Client: My target is aspartate dehydrogenase from a Lachnospiraceae bacterium, possibly just one domain of it: MFGRKKKAENSISYDPKTQRPAMRVSICTGEKVAGFIENDTGRFHDMFLIHDNKDLQRFCDMTGTTPEDLEKIY

The starting design is an 84-residue minibinder: SNSLMERARHRRMAKKALKMFDKFVKEDPKNYLKIYRAQVKHFKKNGLYDYLPYLKKRYLRNKARVEREQAAKAAAKGGKKKNQ

This is the structural model for those sequences.
């Protein structure tokens, strides 16, 4: 059993041919937002807030990367 | 009055940002240049021009440390060359 939010995230995840995973980090507060960058335009699409390392690891697992390798935007 | 309060606010903002710079580079050392560029932009946006030399000093210190750490890591991982 899962929430609608989790199912929607899985259903509308990214297209690895045209997008790549990234995390935006606020230079002012350190707030972290997971999302995807359009390869062609560089535009970042916010998906959800990263509250802790568990959220970060889950996003990385879903997108086939690691916290070390995940692209960061400041 | 307002000018004095503005200068005090700028000093507090700059001190916080310099501390946060060190923190972000510690957490994400391979992106030290990207983090520096973002902080320069933040300083300029907020009128903190007088504090840019302090940010540059921290950048250079962090860059030297990160590059030493990266070189040491590469040497250990490679294992094929003796450290001299």
């Amino acid at each position: 059993m899962f929430g609608r939010k989790k199912k929607a995230e899985n259903s509308i995840s990214y297209d690895p041919k045209t997008q790549r995973p990234a995390m935006r980090v606020s230079i002012c507060t350190g707030e972290k937002v997971a999302g995807f960058i359009e390869n062609d335009t560089g535009r970042f699409h916010d998906m959800f807030l990263i509250h802790d390392n568990k959220d970060l690891q889950r996003f990385c697992d879903m997108t086939g990367t690691t916290p070390e390798d995940l692209e960061k935007i400041y | 009055s307002n000018s004095l309060m503005e200068r005090a606010r700028h000093r507090r903002m700059a001190k916080k940002a310099l501390k946060m710079f060190d923190k972000f580079v510690k957490e994400d050392p391979k992106n030290y240049l990207k983090i520096y560029r973002a902080q320069v932009k933040h300083f300029k946006k907020n009128g903190l021009y007088d504090y840019l030399p302090y940010l540059k000093k921290r950048y250079l210190r962090n860059k030297a440390r990160v590059e030493r750490e990266q070189a040491a890591k590469a040497a250990a991982k490679g294992g094929k060359k003796k450290n001299q």

How does it sit?

Consultant: It uses two helices and the loop between them. On helix 1, binder F24 rests against target V25, I27 and G30. In the loop, binder D28 hydrogen-bonds to target Y74, and binder K30 to the backbone of target E68. On helix 2, binder K34, I35 and A38 gather around target Y74, while binder A38, Q39 and H42 meet target I27. Every structure and outcome here is a computed prediction, with nothing measured in a lab.

Client: What would you expect from K34Y in the binder?

Consultant: Expect weaker binding, likely. The tyrosine still leans on target Y74, but the lysine's hydrogen bond to the backbone of target K72 disappears. The ring apparently cannot make up for it.

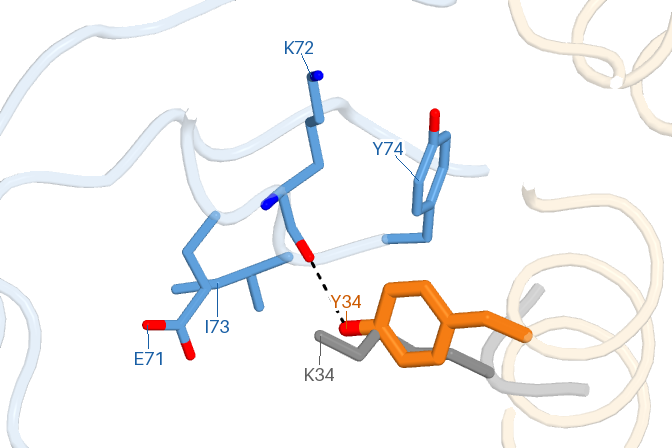
K34Y beside target K72 and Y74, with the old side chain gray, the new one orange and target residues blue. Throughout, dashed lines are the polar contacts of just the one model drawn; the description keeps to bonds found in a majority of the models.

Client: Is combining D28W, I35Y and Q39W deleterious to binding?

Consultant: Yes, it is predicted to be severely deleterious. Originally, binder D28 and I35 contact target Y74, and binder Q39 contacts target I27. This variant cannot be placed reliably, so its contacts are unknown. Three bulky rings may crowd the interface, but no single substitution can be blamed.

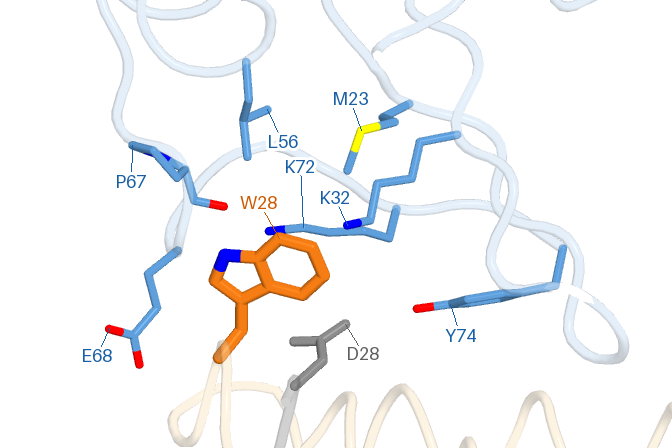
D28W, with target residues including K32, E68, K72 and Y74.

Client: Up, down, or flat: how does D28Q alone affect binding?

Consultant: Down sharply, in the prediction. The aspartate's hydrogen bond to target Y74 gives way to a hydrogen bond and packing with target K72. Binder K30 also gains a salt bridge to target E68, and binder F24 reaches target S26. These gains fail to compensate, suggesting that the short carboxylate's bond to target Y74 is especially valuable.

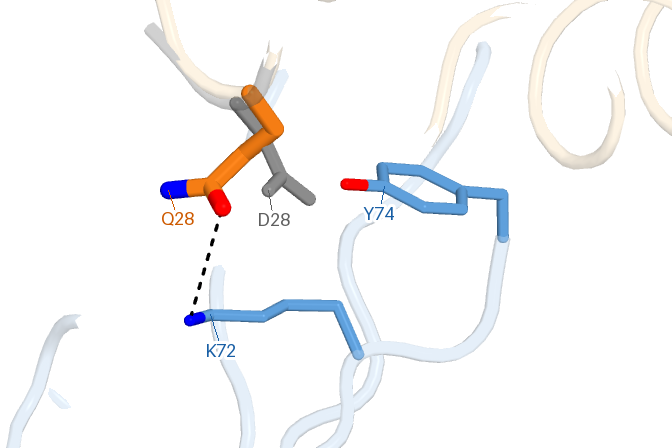
D28Q beside target K72 and Y74.

Client: Could K30L give the binder a tighter hold?

Consultant: No, the modelled hold is looser. Leucine's side chain cannot donate the lysine's hydrogen bond to the backbone of target E68, and it finds no lasting contact instead, which probably explains the loss.

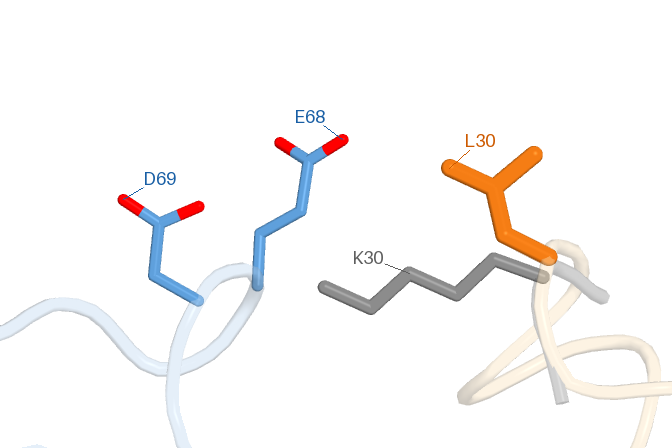
K30L with target E68 and D69.

Client: Does M20L compromise recognition of the target?

Consultant: No, predicted recognition improves. On helix 1, methionine only grazes target I27 and T29, whereas leucine settles against target C28, T29 and G30. Binder E27 gains a salt bridge to target K32, and binder Q39 a hydrogen bond to the backbone of target I27. The branched side chain may seat the binder better against this target loop. This becomes the best design so far.

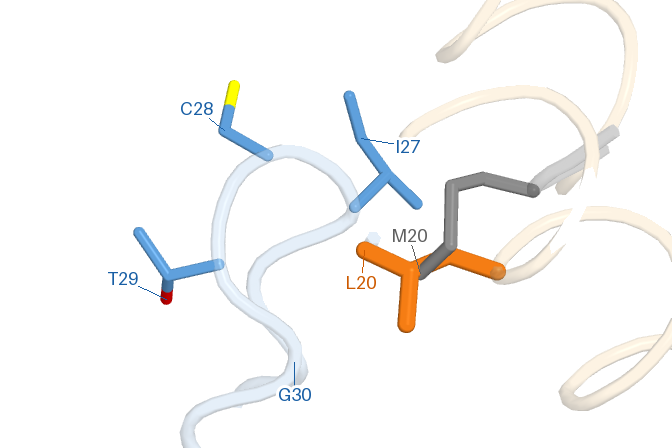
M20L beside target I27, C28, T29 and G30.

Client: What does adding K16D do to binding?

Consultant: It weakens predicted binding. The lysine lies against target T29, while aspartate makes no stable contact, and binder L20 loses touch with target G30. The short side chain may leave this edge of the interface less supported.

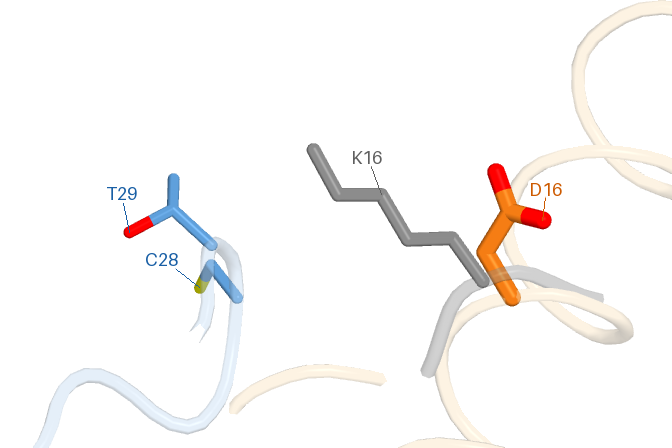
K16D with target C28 and T29.

Client: What would you expect from D28Q, K30N and N31R together in the binder's loop?

Consultant: Expect much weaker binding than in the best design so far. There, binder D28 hydrogen-bonds to target Y74 and binder K30 to the backbone of target E68, while binder N31 just brushes target Y74. No dependable arrangement emerges for the variant. D28Q is a plausible contributor, given its effect alone, but the three are not separated here.

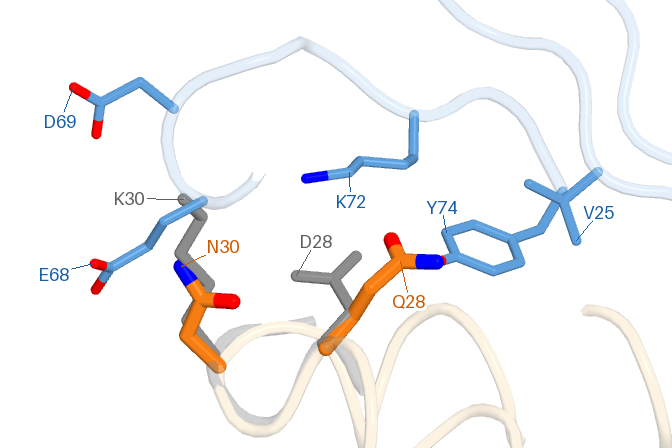
D28Q and K30N overlaid on the earlier design's pose, with target E68, K72 and Y74.

Client: Is Q39Y deleterious to binding?

Consultant: No, it is predicted to be advantageous. Both side chains lie against target I27 and hydrogen-bond to its backbone, so the contacts alone do not explain the gain. Perhaps the ring covers that hydrophobic residue better. Q39Y joins M20L in the best design so far.

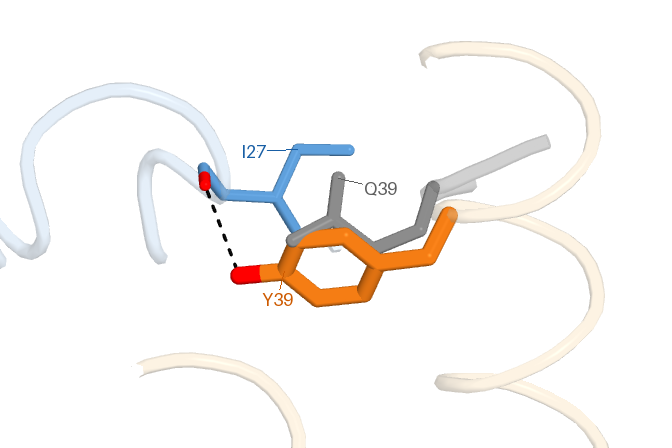
Q39Y beside target I27.

Client: Up, down, or flat for K30S with K34L and I35V?

Consultant: Down, by the prediction. Binder L34 and V35 still touch target Y74, but the lysines' hydrogen bonds to the backbones of target E68 and K72 are gone. Binder D28 trades its bond to target Y74 for a salt bridge with target K72, and binder N31 now meets target Y74. Packing seems a poor replacement for those hydrogen bonds, though each substitution's share is unclear.

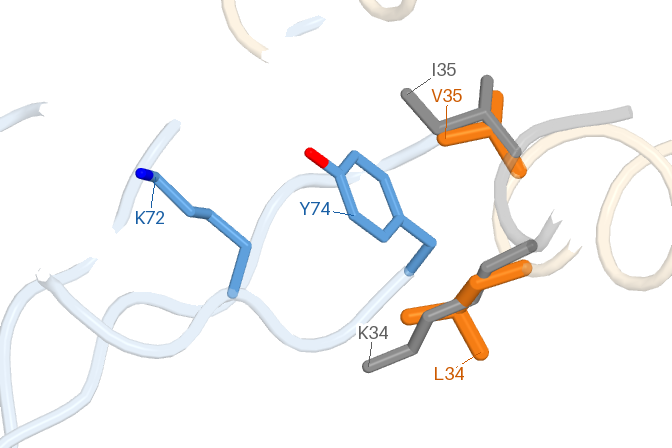
K34L and I35V with target K72 and Y74.

Client: Could K16P, A38S and Y39K together tighten the hold?

Consultant: No, a looser hold is predicted. Binder S38 keeps its packing and adds a hydrogen bond to the backbone of target Y74, while binder K39 retains both kinds of contact with target I27. Proline gives up only the lysine's faint contact with target C28 and T29. The contacts hardly explain the decline; proline may disturb helix 1, or the lost ring may matter.

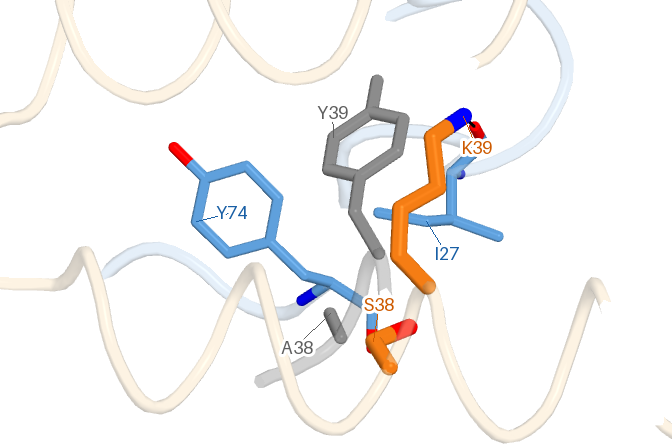
A38S and Y39K beside target I27 and Y74.

Client: Does the combination of A8K, F24L and H42N compromise recognition?

Consultant: No, modelled recognition improves. Binder position 8 has no lasting contact either way. Leucine at binder position 24 keeps target V25 and Y74 and exchanges target G30 for I27. Asparagine at binder position 42 keeps target I27 but releases C28, while binder L20 gains contact with both. Smaller side chains may let the helices close around target I27, though no substitution earns the credit alone. All three enter the best design so far.

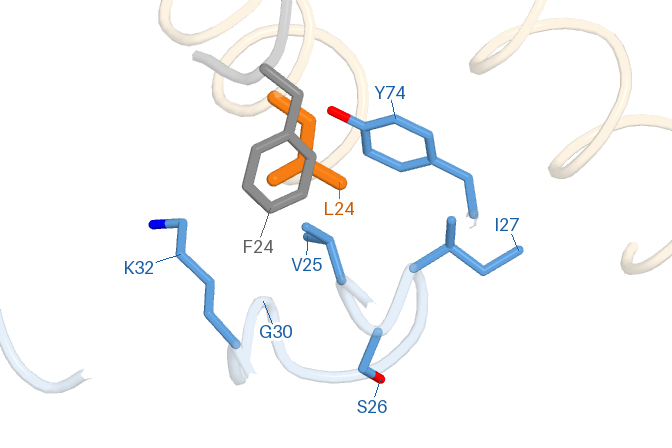
F24L with target V25, I27, G30 and Y74.

Client: What do D28S, K30E and I35Q together do to binding?

Consultant: They greatly weaken predicted binding. Beforehand, binder D28 and I35 engage target Y74, and binder K30 only skims target E68. The variant has no trustworthy docked structure. It may disrupt both polar and hydrophobic contact with target Y74 while bringing a negative charge near target E68.

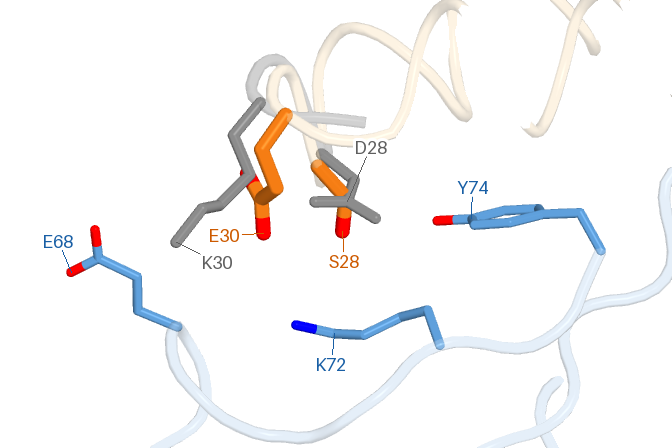
D28S and K30E overlaid on the earlier design's pose, with target E68, K72 and Y74.

Client: What would you expect from K16E?

Consultant: Expect roughly unchanged binding. By now the lysine scarcely reaches target C28, so little seems lost when glutamate makes no stable contact. Negative charge alone is therefore an unlikely explanation for the earlier K16D result. Binder K16 stays.

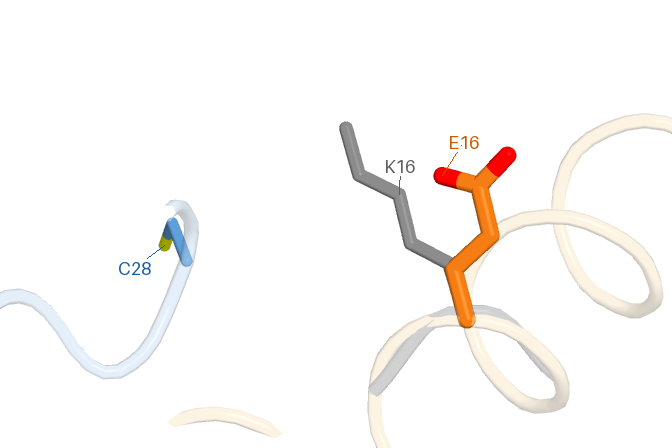
K16E with target C28.

Client: Is N42D deleterious?

Consultant: No, it is neutral in the prediction. Asparagine and aspartate are similar in shape and both rest on target I27, so the added charge appears tolerated. Binder N42 stays.

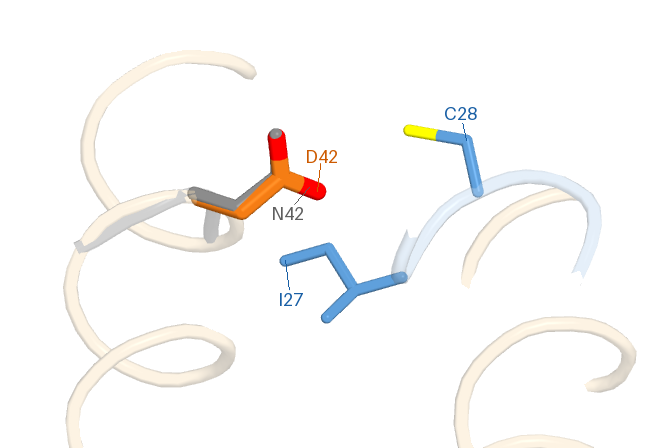
N42D beside target I27 and C28.

Client: Up, down, or flat for E27K?

Consultant: Down steeply, as modelled. The glutamate's salt bridge with target K32 becomes a close pairing of positive charges. Binder L20 loses target G30 and binder L24 loses target V25, although binder D28 gains packing against target Y74. Repulsion probably unsettles helix 1.

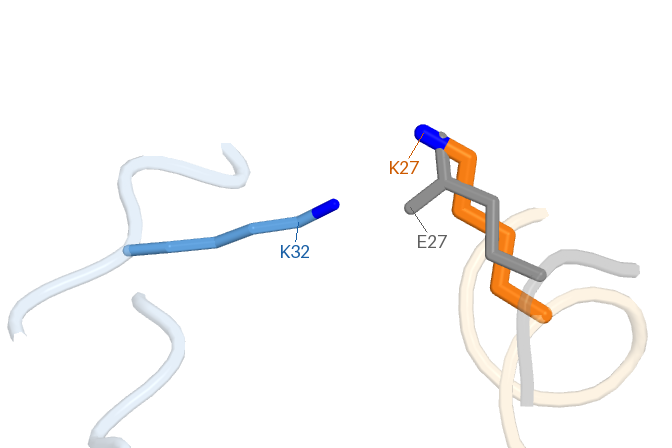
E27K beside target K32.

Client: Could Y39R give a tighter hold?

Consultant: No, the computed hold is looser. Arginine preserves the tyrosine's packing and backbone hydrogen bond at target I27, but binder L20 loses target G30, and binder L24 loses target V25 and Y74. A flexible, charged side chain may seat the binder less well than the ring does.

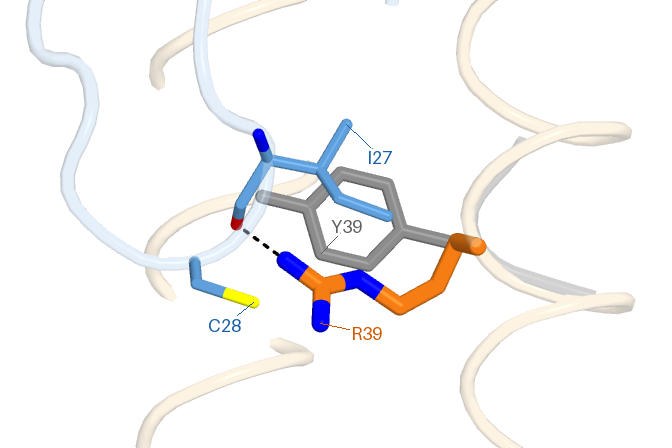
Y39R beside target I27 and C28.

Client: Which design is best overall?

Consultant: The one carrying A8K, M20L, F24L, Q39Y and H42N: SNSLMERKRHRRMAKKALKLFDKLVKEDPKNYLKIYRAYVKNFKKNGLYDYLPYLKKRYLRNKARVEREQAAKAAAKGGKKKNQ

It is predicted to bind far better than the start, and its interface is modelled with confidence.

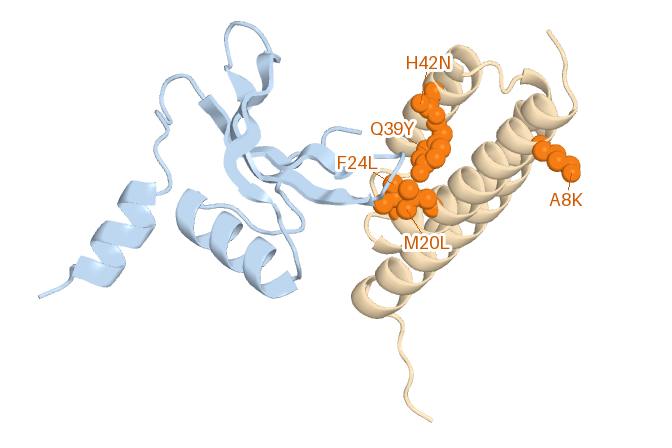
The final complex, with the target pale blue, the binder pale orange and side chains that differ from the start as orange spheres.

Client: So what does this target want from a binder?

Consultant: The predictions favor close packing around target I27 and Y74, secured by specific polar contacts. On the binder, that means leucine at 20 against the target's I27 to G30 stretch, and tyrosine at 39 covering target I27 and bonding to its backbone. Binder L24, I35 and A38 supply further hydrophobic contact, though their individual contributions are not isolated, and binder position 42 accepts asparagine or aspartate.

They also favor binder E27 opposite target K32, binder D28 bonded to target Y74, and binder K34 reaching the backbone of target K72. On the binder, they argue against a positive charge at 27, even the modest change to glutamine at 28, arginine at 39, and trading the hydrogen-bonding lysines at 30 and 34 for hydrophobic or aromatic side chains.